# Reading a minibinder's interface with MraZ

The target is the transcriptional regulator MraZ: MFMGEYQHTIDSKGRMIVPAKFREGLGEQFVLTRGLDQCLFGYPMSEWKLIEEKLKALPLTKKDARAFTRFFFSGATECELDKQGRINIASPLLNYAKLEKECVVIGVSNRIELWSKEIWEQYVEEQEDSFAEIAENMIGFDI

The starting design is a 75-residue minibinder: MTTEQIADLFILYLRRMAEREGRSITANPEAARAGAKELKADRKAREFLMMEVLIDAIENDKGHEELEAFLEANQ

A model of the two together, with the target as the first chain:
């Protein structure tokens, strides 16, 4: 289970230190792929294998399965921790998430997420997500 | 997808988001149908909605069960 928020930097070679608190849960090898909202999702290999099985068990249309597979699997890369606890992030993933120097790494239960610090701060401070605002107006909430 | 199917998917999405925040929701069918009509005209929003529900389903057993039931009911 991953929890917490950590700030790290990416060096000129595209390498980033993985937060020490996440290394045991991720293992020496794990998968990075495209996430929603221009971030990266990171999964332990054990979780990645379960994801594939769960996707195959869903009765998706061919169109939906193809669209999700192209988004989520085609950009996925296997990462390996070096002796210093760093990973090398593939250039296409760096470009997708706009990872340049300052990054935020967060734990979200089954996965980690890698964000550009700038995009993360905008995401956190975003007050007018019209989709989310529309959603809240359409339902009642019980706490 | 029909307006009714989009409304059901939208309610599923909202229920899953609320549950992850430790909340429950009471569905408002009329509001959900109105939102579904807007979503029917907005392909990008519908695709994002499906992607969100799919990510939840491949990570969460309850989300998987709920999406599976939705897909079977709409075939």
């Amino acid at each position: 289970m991953f929890m917490g928020e950590y700030q790290h930097t990416i060096d000129s070679k595209g390498r980033m230190i993985v937060p020490a608190k996440f290394r045991e849960g991720l293992g020496e090898q794990f998968v990075l792929t495209r996430g929603l909202d221009q971030c990266l999702f990171g999964y332990p290999m054990s979780e990645w294998k379960l994801i594939e099985e769960k996707l195959k068990a869903l009765p998706l249309t061919k169109k939906d399965a193809r669209a999700f597979t192209r988004f989520f699997f085609s950009g996925a890369t296997e990462c390996e921790l070096d002796k210093q606890g760093r990973i090398n992030i593939a250039s296409p993933l760096l470009n997708y998430a706009k990872l340049e120097k300052e990054c935020v790494v967060i734990g979200v239960s089954n996965r980690i997420e890698l964000w550009s610090k700038e995009i993360w701060e905008q995401y956190v401070e975003e007050q007018e997500d019209s989709f989310a605002e529309i959603a809240e107006n359409m339902i009642g909430f019980d706490i | 997808m029909t307006t009714e199917q989009i409304a059901d998917l939208f309610i599923l999405y909202l229920r899953r988001m609320a549950e992850r925040e430790g909340r429950s929701i009471t569905a408002n069918p009329e509001a959900a149908r109105a939102g579904a009509k807007e979503l029917k005209a907005d392909r990008k929003a519908r695709e994002f909605l499906m992607m969100e529900v799919l990510i939840d389903a491949i990570e969460n057993d309850k989300g998987h069960e709920e999406l599976e039931a939705f897909l079977e009911a709409n075939q």

The binder's third helix lies across a hydrophobic patch that includes MraZ L36, I51, L55, F68 and F72, with D37, Y43, K54 and R111 providing a polar rim. Helix 4 meets the target's L58–L60 loop, while helix 1 and the loop after it meet the target's C-terminal stretch, from F131 onward.

All structures and outcomes here are computational predictions, not measurements. Each step mutates the working design, the best-ranked binder so far, and is compared with it.

## Helices 3 and 4 beside the target's L58–L60 loop

Step 1 is L71G, in helix 4, where the binder's leucine rests against target L58, P59 and L60. The variant ranks far worse, so L71 stays. No reliable pose emerges with glycine. Removing the side chain probably uncovers the nonpolar loop, and glycine's flexibility may also loosen the helix.

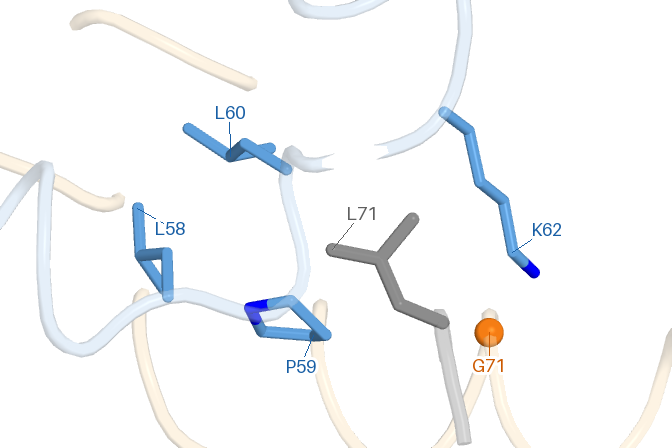
L71G beside target L58, P59, L60 and K62, with the old side chain in gray, the new residue in orange and target residues in blue. Throughout, dashed lines are the polar contacts of just the one model drawn; the text follows the consensus of the predictions, so the two can differ.

Step 2 tries L54F in helix 3, replacing a leucine that touches target L60 and F68. The ranking is about the same, and the working design keeps leucine. The ring retains target F68 and reaches L58, D64 and A65, but gives up L60. Contacts also come and go elsewhere, suggesting a roughly even trade.

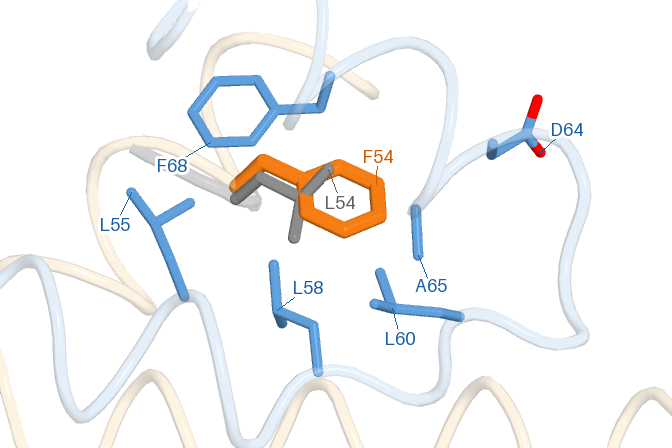
L54F among target L58, L60, D64, A65 and F68.

In step 3, N60D changes a binder loop residue that only grazes target K54. Predicted binding is essentially unchanged, and the mutation is set aside. Aspartate could in principle pair with that lysine, but it finds no lasting partner, which probably explains why the added charge matters so little.

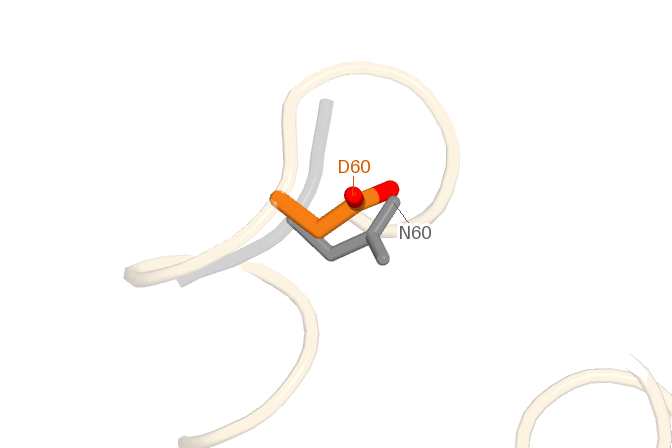
N60D, with no target residue near enough to be drawn.

Step 4 returns to the leucine against target L60 and F68, with L54R. This ranks far worse and is dropped. The binder can no longer be placed with confidence. A likely cause is the cost of pulling a charged group out of water and into largely nonpolar surroundings.

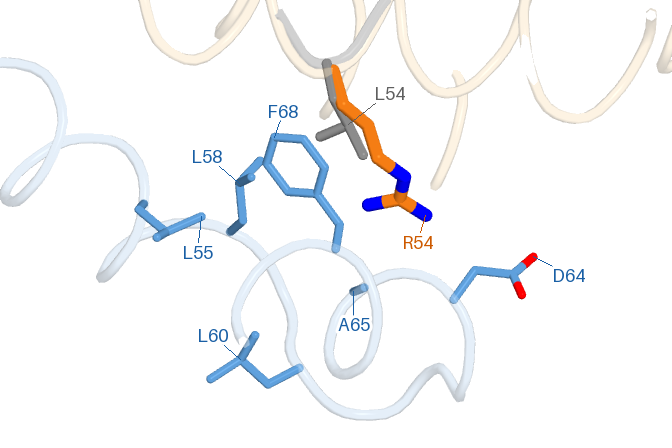
L54R with target L55, L58, L60, D64 and F68.

## Around target D37 and F131

Step 5 makes F48R in helix 3, where the phenylalanine leans on target L36. The mutation is predicted to improve binding and joins the working design. Arginine keeps the contact with target L36, adds F131 and forms a salt bridge with D37. A close approach between binder R20 and target R111, both positive, also disappears.

Unlike position 54, this site seems to suit both parts of arginine, with a nonpolar surface for its stem and a well-placed acid for its tip.

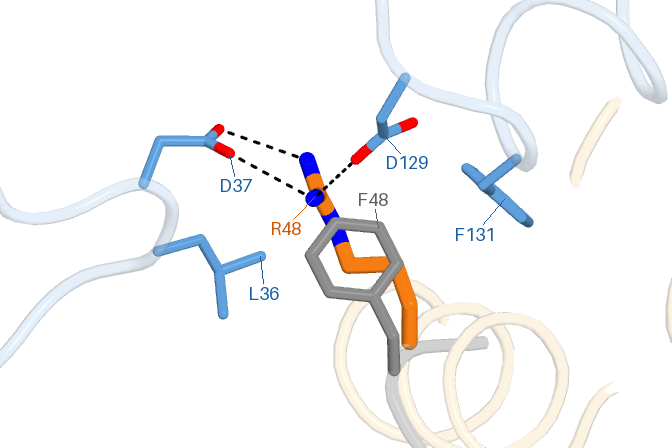
F48R near target L36, D37, D129 and F131.

Step 6 combines F10L+A27I. Binder F10, in helix 1, touches target F131, I134, A135 and M138, while A27, in a loop, just brushes target D142. The pair ranks better, and both are carried forward. L10 keeps only target M138, I27 has no consistent partner at this stage, and binder E38 and L39 lose target I134. The contacts do not explain the gain, and neither mutation can be credited alone.

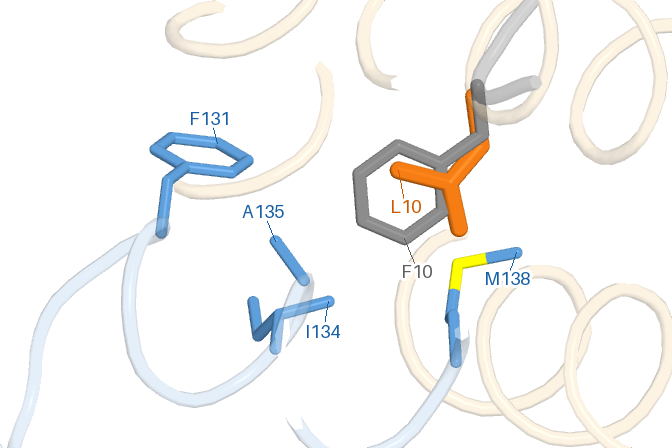
F10L facing target F131, I134, A135 and M138.

## The flanking helices and the binder's first loop

Step 7 is L10M+L71Y. Binder L10 touches target M138, and L71 covers target L58, P59 and L60. The result ranks worse, so both leucines remain. Methionine adds target F131 and A135, while tyrosine meets P59 and K62 but leaves L58 and L60. Binder E68 also loses target P59. A poorer fit along that loop is plausible, though the two mutations' effects cannot be separated.

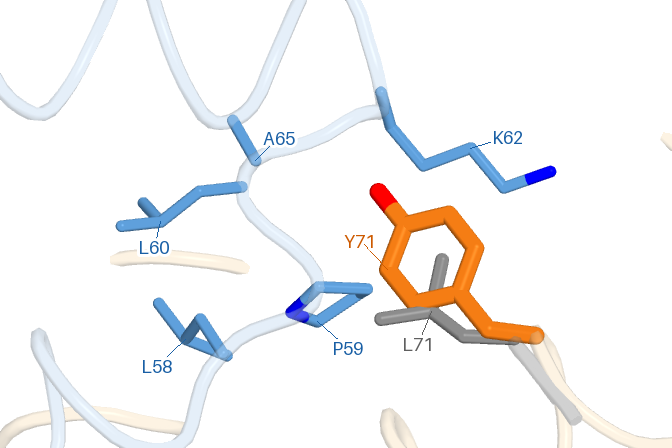
L71Y beside target L58, P59, L60, K62 and A65.

Step 8 tests T26F. This loop threonine hydrogen-bonds to the target in the starting design but has no persistent contact in the working design. The variant ranks about level and is not kept. The ring merely skims target F141, probably burying too little surface to count.

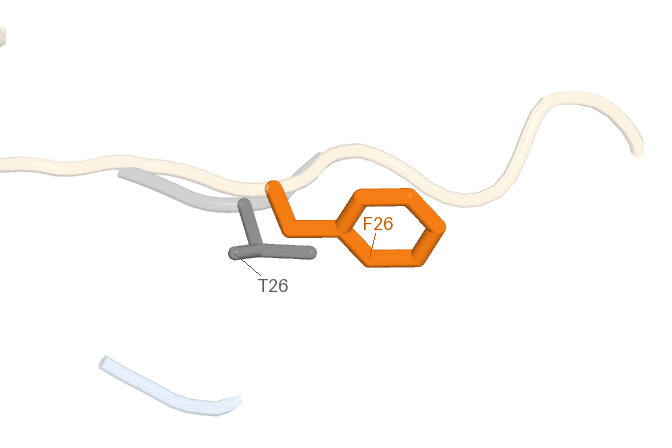
T26F, with no target residue within drawing distance.

## The hydrophobic patch around target F68

Step 9, I58L, changes a helix 3 residue seated among target I51, L55, F68 and F72. It ranks better and becomes part of the working design. Leucine keeps the first three and adds target K54, while binder I55 takes over the contact with F72. Binder R48 also gains a hydrogen bond to the backbone of target L36.

Leucine and isoleucine are the same size, so shape is a likely explanation. Leucine branches farther from the backbone, which may suit both the pocket and the helix.

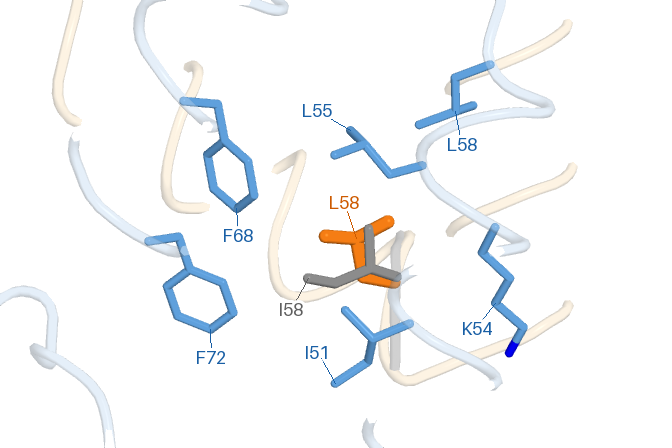
I58L among target I51, K54, L55, F68 and F72.

Step 10 pairs L54A+E68D. Binder L54 contacts target L60 and F68, and binder E68, in helix 4, lies against target P59. Together they are predicted to impair binding severely, and neither is retained. Aspartate still reaches target P59, but alanine loses L60, and binder L71 loses target L58. Thinner hydrophobic cover is a reasonable suspect, although E68D may contribute.

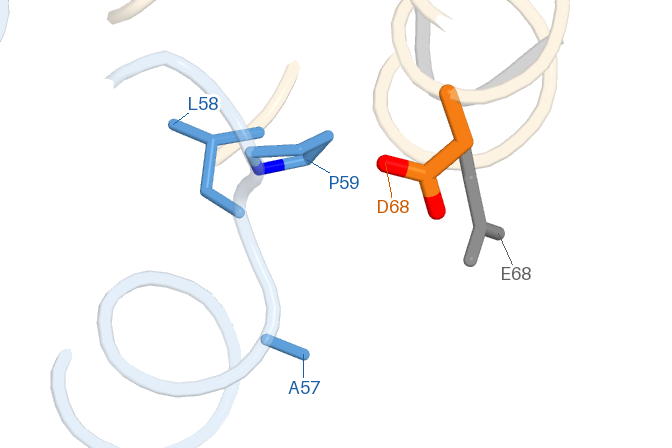
E68D next to target A57, L58 and P59.

With L54M, step 11 again replaces the leucine beside target L60 and F68. The ranking hardly moves, leaving leucine in place. Methionine holds target F68 and exchanges L60 for L58. As with phenylalanine, a sizeable nonpolar side chain appears sufficient, even in a different shape.

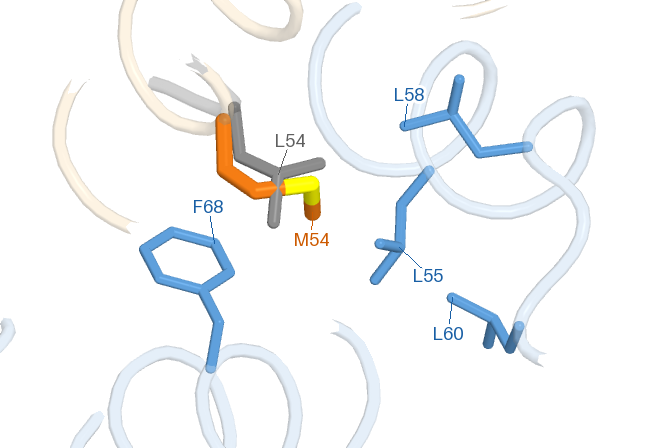
L54M with target L55, L58, L60 and F68.

Step 12 makes L54Y+E68M, replacing that same leucine and the glutamate against target P59. The combination ranks far worse and is discarded. Tyrosine touches target L58, A65 and F68 and hydrogen-bonds to the A65 backbone, while methionine spreads over target A57, L58 and P59.

These new contacts do not account for the drop. Since phenylalanine is tolerated at 54, the cost may lie in accommodating tyrosine's hydroxyl or in losing binder E68, which is also replaced in step 10.

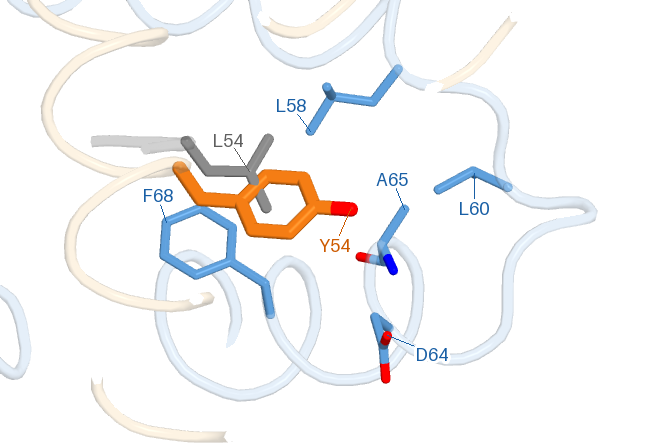
L54Y among target L58, L60, D64, A65 and F68.

## The target's C-terminal stretch

Step 13 is I25L+L49F. Binder I25 sits in a loop against target F141 and I143, and L49, in helix 3, touches target F131. This variant ranks worse, and the working design stands. Neither new side chain holds a stable contact, and binder Y13 loses target A132 and A135. Both replacements are hydrophobic, so shape probably matters at one or both sites.

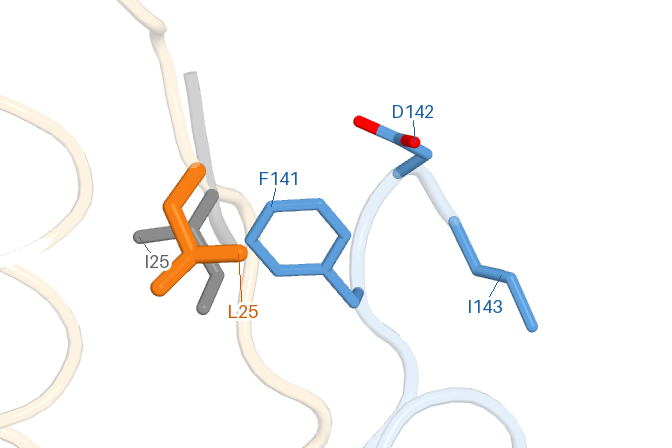
I25L near target F141, D142 and I143.

Step 14 changes the leucine against target F131 on its own, with L49S. Predicted binding is greatly impaired, so L49 is kept. The prediction settles on no dependable arrangement of the complex. Small, polar serine presumably cannot cover the target's aromatic ring, and it may also weaken the binder's own fold.

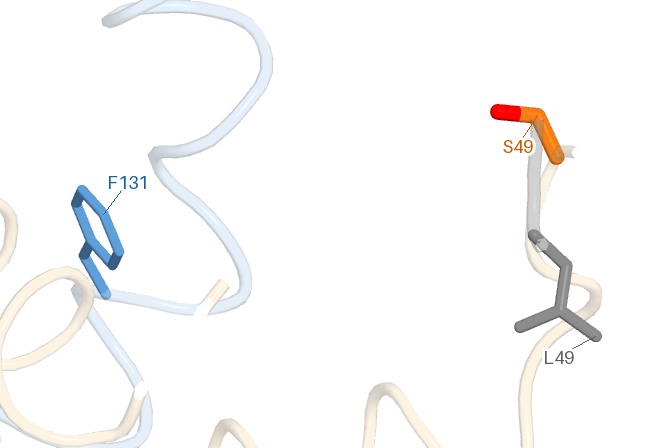
L49S beside target F131.

## Helix 1 and the pocket by target I51

Step 15 brings L14F+L58W. Binder L14 meets target A135, E136 and I139, while binder L58 sits against target I51, K54, L55 and F68. The pair ranks far worse and is not adopted. The binder shifts position, with tryptophan leaving target K54 and L55 for T69, F72 and F73, and phenylalanine trading target E136 for M138. Binder Y13 again loses target A132 and A135. Extra bulk at either site may push the binder out of register.

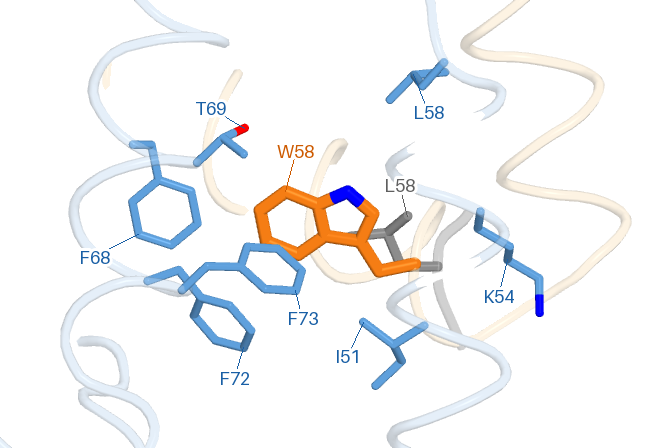
L58W among target I51, K54, F68, T69, F72 and F73.

Step 16 applies L58R to the same binder leucine beside target I51, K54, L55 and F68. It ranks far worse, and leucine stays. There is no trustworthy pose to inspect, but a long, positive side chain is probably a poor match for a hydrophobic pocket bordered by a lysine.

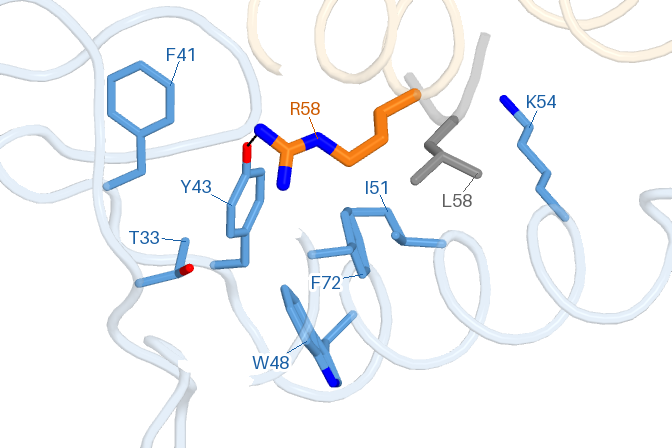
L58R with target F41, Y43, W48, I51, K54 and F72.

## What MraZ wants from a binder

The best design overall carries F10L+A27I+F48R+I58L: MTTEQIADLLILYLRRMAEREGRSITINPEAARAGAKELKADRKARERLMMEVLIDALENDKGHEELEAFLEANQ

It ranks far better than the starting design, and its interface is predicted with confidence.

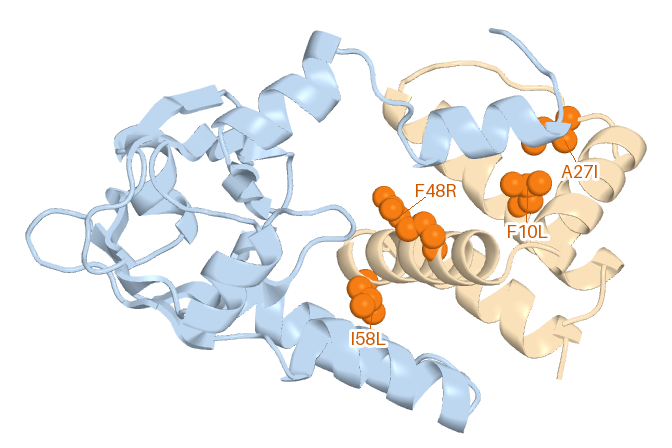
The whole final complex, with MraZ in pale blue, the binder in pale orange and side chains that differ from the start as orange spheres.

The predictions favor a nonpolar face on helix 3, where binder M51, L54, I55 and L58 surround target F68. Leucine ranks best of the residues tried at 58, while 54 accepts leucine, methionine or phenylalanine about equally. Leucine is also favored at binder position 49, against target F131, and at 71, against the target's L58–L60 loop.

At the rim, the predictions favor charges with partners, most clearly binder R48 with target D37. Binder E59 pairs with target R111 and hydrogen-bonds to Y43, and binder D61 pairs with target K54, though neither binder position is varied here. Binder Y13, L14 and I25 supply largely hydrophobic cover for the target's C-terminal stretch. L10 and I27 are supported only as a pair, with I27 touching target I139 in the final model.

The changes to avoid, by these predictions, are arginine at binder positions 54 and 58, serine at 49 and glycine at 71. Larger aromatics at 14, 49, 58 and 71, and replacements of E68, also deserve caution, although that evidence comes only from paired mutations.